# Shaping an antibody interface against EthD

The target was the ethyl tert-butyl ether degradation protein EthD, from Helotiales.

Target sequence: MASQEIVVTLLYPATEKFDMNYYLTSHMATVEKQFTPTGLTKWQVVKAAPDTGYSTVCHLWFKSKEAADECFASAGNIMADIPNYTDVKPVTIGGQVVGGN

Starting antibody Fv, with VH and VL each numbered sequentially: VH: EVQLQESGPSLVKPSQTLSLTCSVTGDSITFDYWSWIRKFPGNKLEYMGYILFAGMNRYHPSLKSRISITRDTSKNQYYLQLNSVTTEDTATYYCARDFSDYWGQGTSVTVSS VL: DIVLTQSPATLSVTPGDSVSLSCRASQSVDDFLHWYQQKSHESPRLLIKYANQRQSGIPSRFSGSGSGTDFTLSINSVETEDFGMYFCQQSGKFPYTFGGGTKLEIK

Nothing was measured in the lab: both the structures and the outcomes are computed predictions.

## CDR-L2 and the helix around target N77

The first step was VL Y50F, in CDR-L2. The tyrosine lay against target N77 and hydrogen-bonded to the backbone of G76 and N77. The replacement was predicted to strengthen binding, and this design became the template, the base for further replacements. Phenylalanine rested on target G76, N77 and A80, suggesting that covering this helix mattered more than hydrogen bonding to it. Elsewhere, the VL G92 backbone gained a hydrogen bond to target S74, while VH L52 lost touch with target M79.

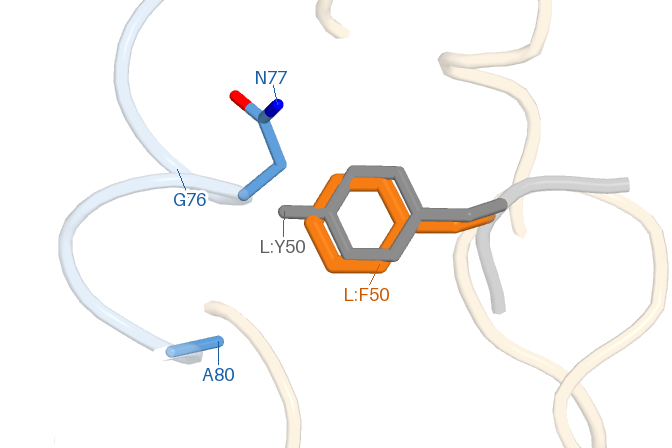
VL Y50F beside target G76, N77 and A80, with the old side chain in gray, the new one in orange and target residues in blue. Throughout, dashed lines are the polar contacts of just the one model drawn; a bond that most other predictions lack is treated as absent in the text.

VL Q55E put a negative charge at a CDR-L2 position that had no lasting contact with the target. Predicted binding stayed about the same, and the template was kept. The glutamate found no partner either.

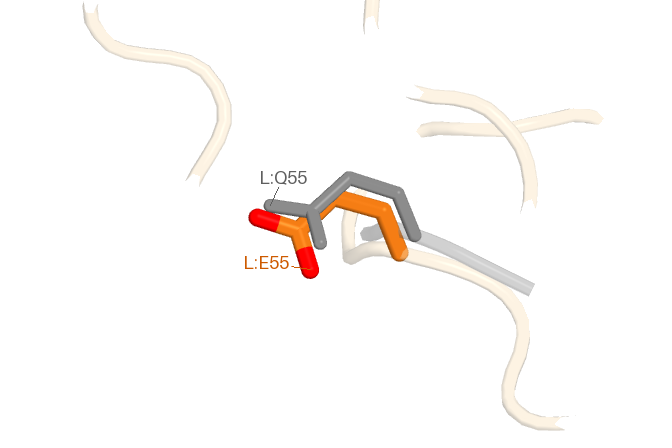
VL Q55E, with no target residue near enough to draw.

In the same loop, VL N52T replaced an asparagine that also made no steady contact. The modelled stability of the complex hardly moved, so asparagine stayed. Threonine likewise remained clear of the target, which probably explains the indifference.

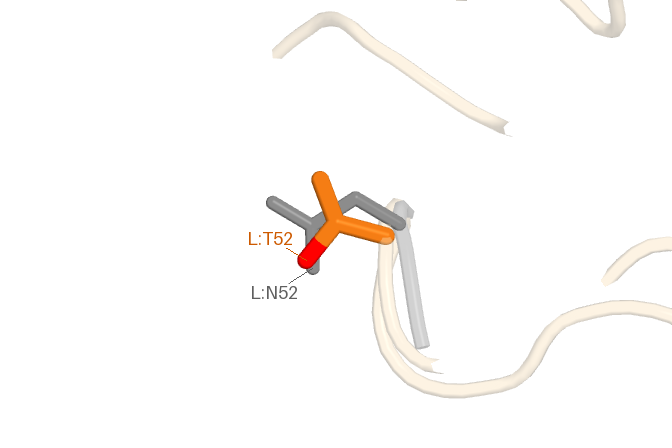
VL N52T, with no target residue in drawing range.

## The surface from target F72 to A80

VH F53I changed a CDR-H2 ring that leaned on target F72, M79 and T92. It was predicted to destabilize the complex and was dropped. Isoleucine still met F72 and T92 but missed M79. Methionine packs well against aromatic rings, and new contacts from VH Y33 to target A75 and G76 apparently did not make up for the loss.

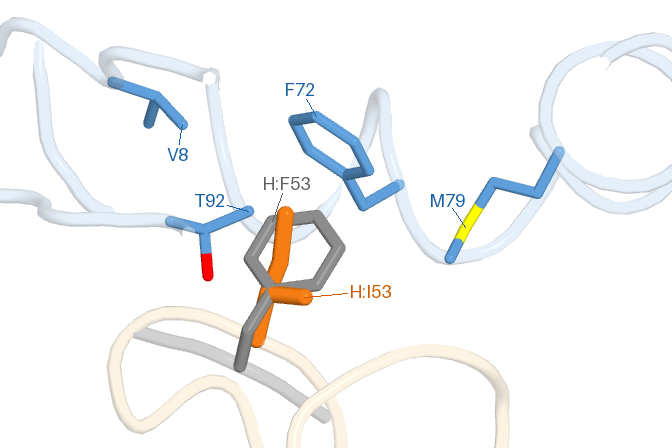
VH F53I among target V8, F72, M79 and T92.

VL F50L exchanged the ring covering target G76, N77 and A80 for a branched side chain. Binding was predicted to weaken, so the template kept phenylalanine. Leucine touched only N77, likely because it lacks the breadth of a flat ring.

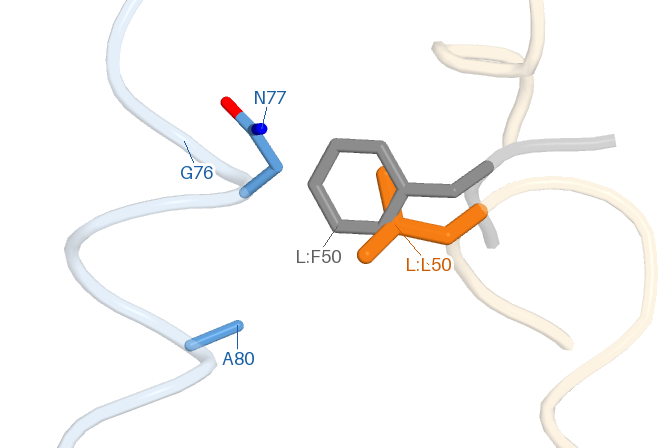
VL F50L next to target G76, N77 and A80.

In CDR-L3, VL S91G removed a serine side chain at a position that only grazed target A73 and S74. The step left predicted binding essentially unchanged and was not carried forward. Glycine still brushed A73, and there had presumably been little to lose.

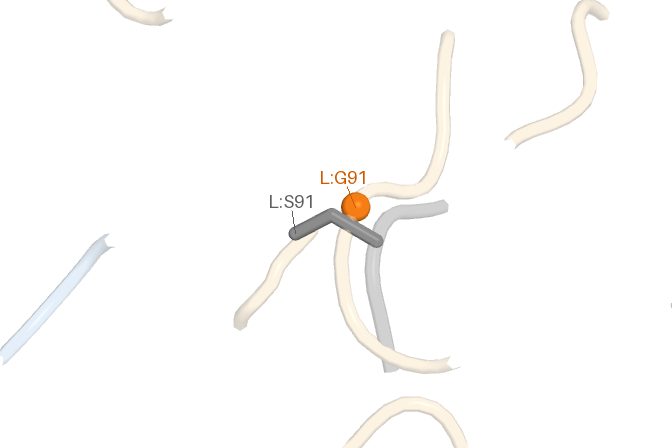
VL S91G, shown without target residues because none lay close enough.

## The target's strands and the CDR1 loops

VH A54L enlarged a CDR-H2 alanine that just reached target G94. This replacement was predicted to stabilize the complex and joined the template. Leucine settled against target V8, I93 and G94, and VH F31 picked up a contact with target L10. The longer side chain probably buried nonpolar strand surface that alanine had left open.

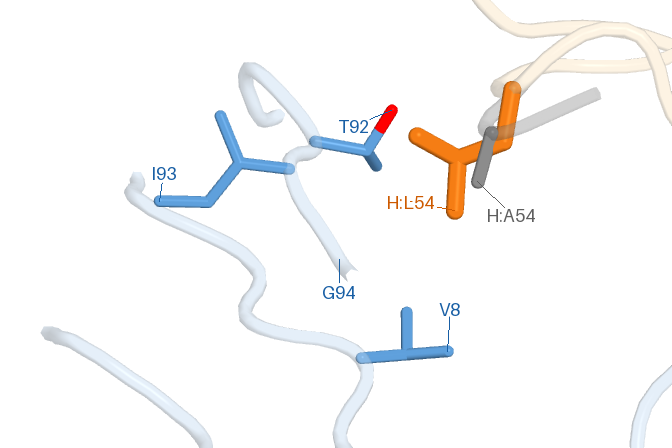
VH A54L with target V8, T92, I93 and G94.

VL F32S swapped a CDR-L1 ring lying on target N77 for a small polar residue. The change was predicted to strengthen binding and was carried into the template. Serine made no steady contact, and VH F31 lost its contact with target L10, so the contacts do not explain the gain.

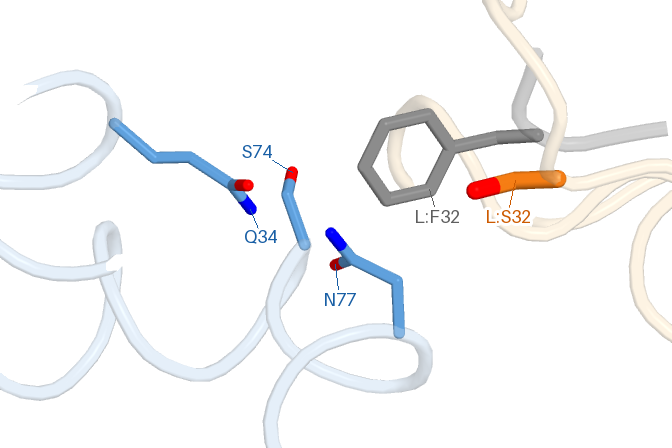
VL F32S near target Q34, S74 and N77.

VH F31S made the same exchange in CDR-H1, where the ring nestled among target M79, I82, K89 and P90. It was predicted to destabilize the complex severely and was discarded. Serine only skimmed target V91 and T92, and the antibody shifted on the target. VH D27 lost its salt bridge to target K89, VH F53 left target M79, and VH L54 left target V8. New contacts, including a hydrogen bond from VH Y50 to target D69, did not compensate. The ring seems to have anchored the whole arrangement.

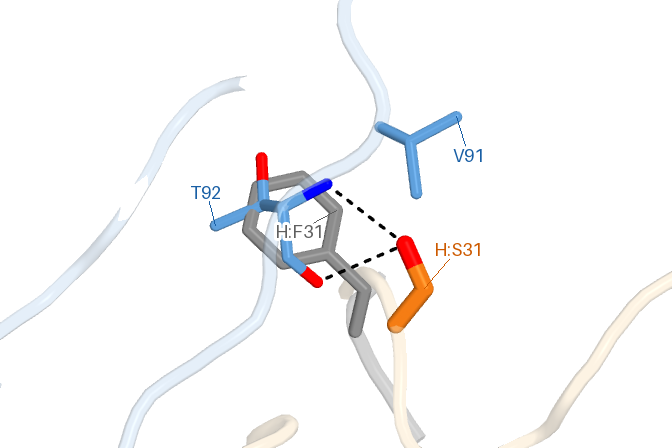
VH F31S near target V91 and T92, with the old binder superimposed on the new pose.

## VL along target A73 to A80

VL F50L was then tried on the updated template, where the ring still spanned target G76, N77 and A80. It was again predicted to weaken binding and was set aside. Leucine held only N77, which points to the same shortfall in coverage. VL Y96 gained packing against target A73, but the hydrogen bond from VL G92 to target S74 disappeared.

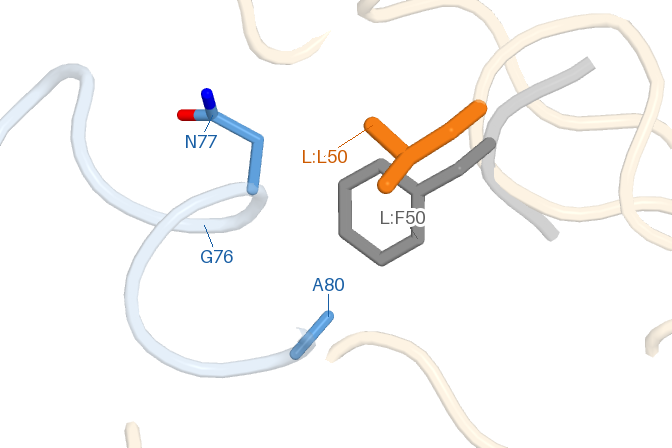
VL F50L on the updated template, with target G76, N77 and A80.

VL F50W offered a larger ring to those same three target residues. The modelled complex was about as stable as before, and phenylalanine was retained. Tryptophan covered all three too, so its extra area seemed to add nothing useful. VH R58 meanwhile lost its packing against target E70.

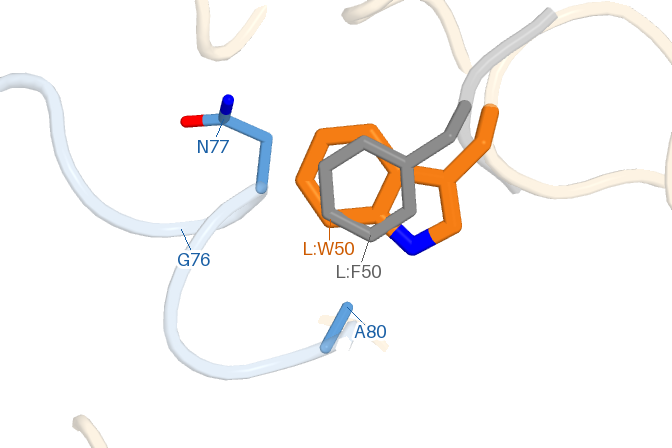
VL F50W alongside target G76, N77 and A80.

VL S91Y put a bulky ring in place of the serine that brushed target A73 and S74. Predicted to destabilize the complex, it was not adopted. Tyrosine made no lasting target contact, while VH R58 came off target A73 and gained a hydrogen bond to the backbone of target D69. Since glycine had been tolerated here, the added bulk may have disturbed neighboring side chains.

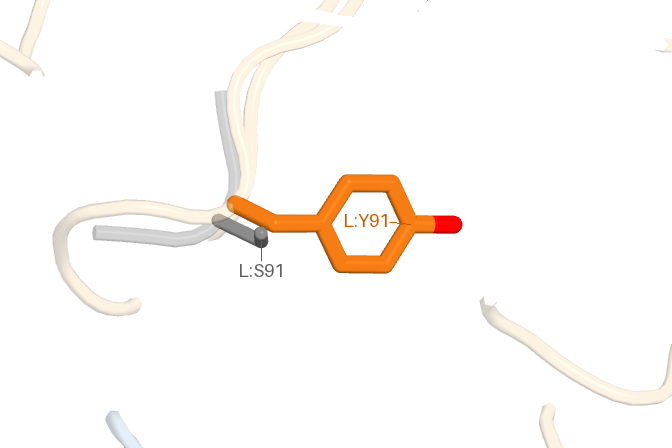
VL S91Y, with no target residue close enough to appear.

With VL F50I, a beta-branched residue replaced the ring over target G76, N77 and A80. This step was predicted to weaken binding, leaving the template as it was. Like leucine, isoleucine reached only N77, so being hydrophobic was apparently not enough.

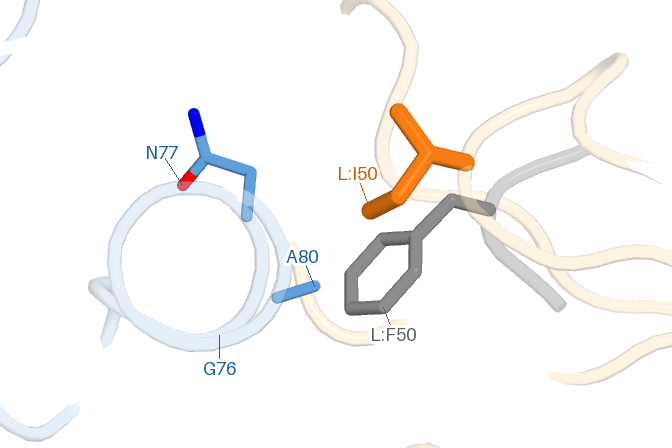
VL F50I facing target G76, N77 and A80.

VL Y96V removed a CDR-L3 tyrosine that hydrogen-bonded to the backbone of target A73. It made no appreciable difference to predicted binding, and tyrosine stayed. Valine had no steady target contact, but VH Y50 formed its own hydrogen bond to that backbone, and both it and VL F94 closed against A73. These neighbors may have made up the loss.

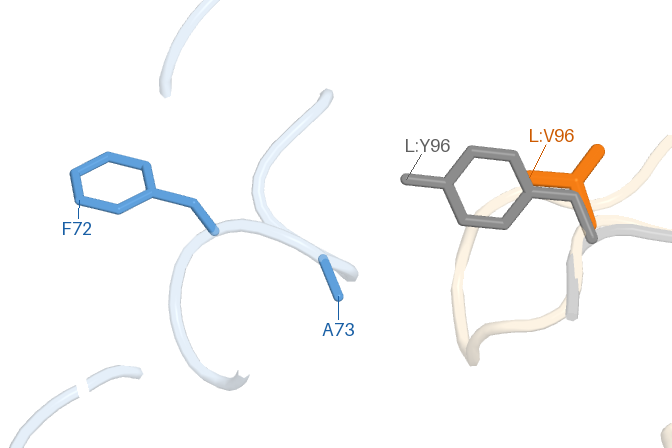
VL Y96V with target F72 and A73.

## VH near target K89 and F72

VH R97E reversed the charge of a CDR-H3 arginine that sat near the similarly positive target K89. The replacement was predicted to neither stabilize nor destabilize the complex, and it was not kept. Glutamate did form a salt bridge with K89. That lysine already paired with VH D27 and D32, however, so another acid may have had little to offer.

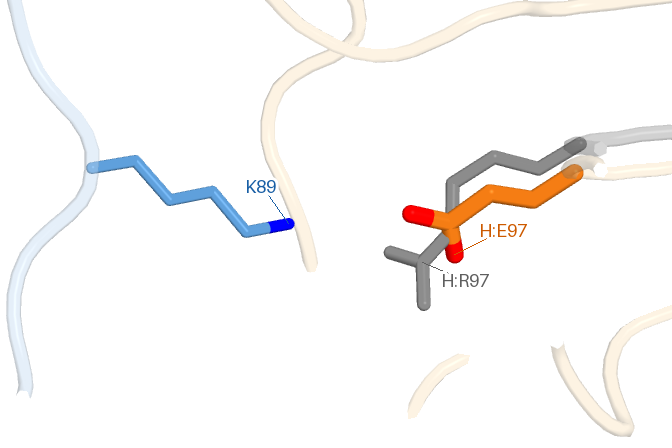
VH R97E beside target K89.

VH M56F replaced a CDR-H2 methionine that rested on target F72. Predicted binding held roughly level, and the template kept methionine. The ring reached target V8, K65, A68, D69 and F72, and VH R58 gained a salt bridge to target D69. Losses elsewhere may have cancelled this: VH L54 no longer packed against target G94, nor VH R58 against target E70, and VL G92 lost its hydrogen bond to target S74.

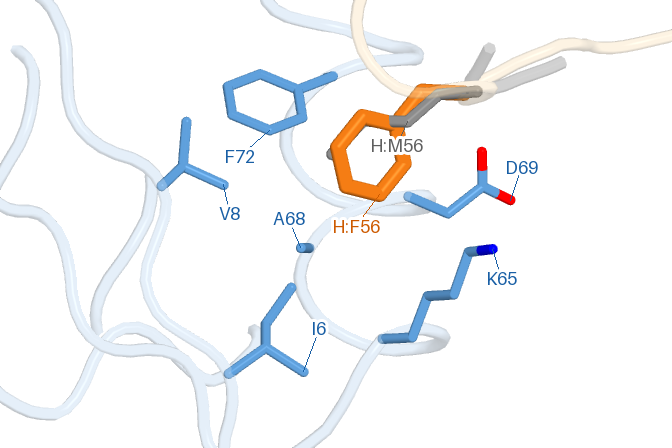
VH M56F among target I6, V8, K65, A68, D69 and F72.

## The interface as a whole

The best design carried VL Y50F + VH A54L + VL F32S. Together these replacements were predicted to strengthen binding greatly over the starting design, and the interface was modelled with confidence.

Final design: VH: EVQLQESGPSLVKPSQTLSLTCSVTGDSITFDYWSWIRKFPGNKLEYMGYILFLGMNRYHPSLKSRISITRDTSKNQYYLQLNSVTTEDTATYYCARDFSDYWGQGTSVTVSS VL: DIVLTQSPATLSVTPGDSVSLSCRASQSVDDSLHWYQQKSHESPRLLIKFANQRQSGIPSRFSGSGSGTDFTLSINSVETEDFGMYFCQQSGKFPYTFGGGTKLEIK

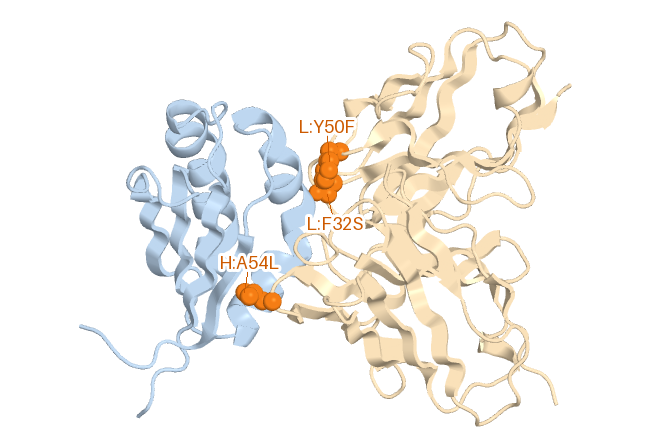
The whole final complex, with the target in pale blue, the binder in pale orange and the side chains that differ from the start as orange spheres.

Above all, the predictions favored well-placed nonpolar side chains. Phenylalanine at VH 31 appeared to anchor the antibody among target M79, I82, K89 and P90, while another at VH 53 spanned target F72, M79 and T92. Leucine at VH 54 extended the coverage over the target's strands. VL 50 did best with phenylalanine or tryptophan lying across target G76, N77 and A80. A ring was not preferred everywhere, though, since serine outdid phenylalanine at VL 32.

Polar contacts surrounded this core, including salt bridges from VH D27 and D32 to target K89 and from VH R58 to target E70, although no step replaced those residues to test their worth. Another acid near target K89 or a broader footprint at VH 56 brought no predicted benefit. The changes to avoid were branched aliphatic residues at VL 50 or VH 53, a bulky ring at VL 91 and, most of all, a small polar residue in place of the ring at VH 31.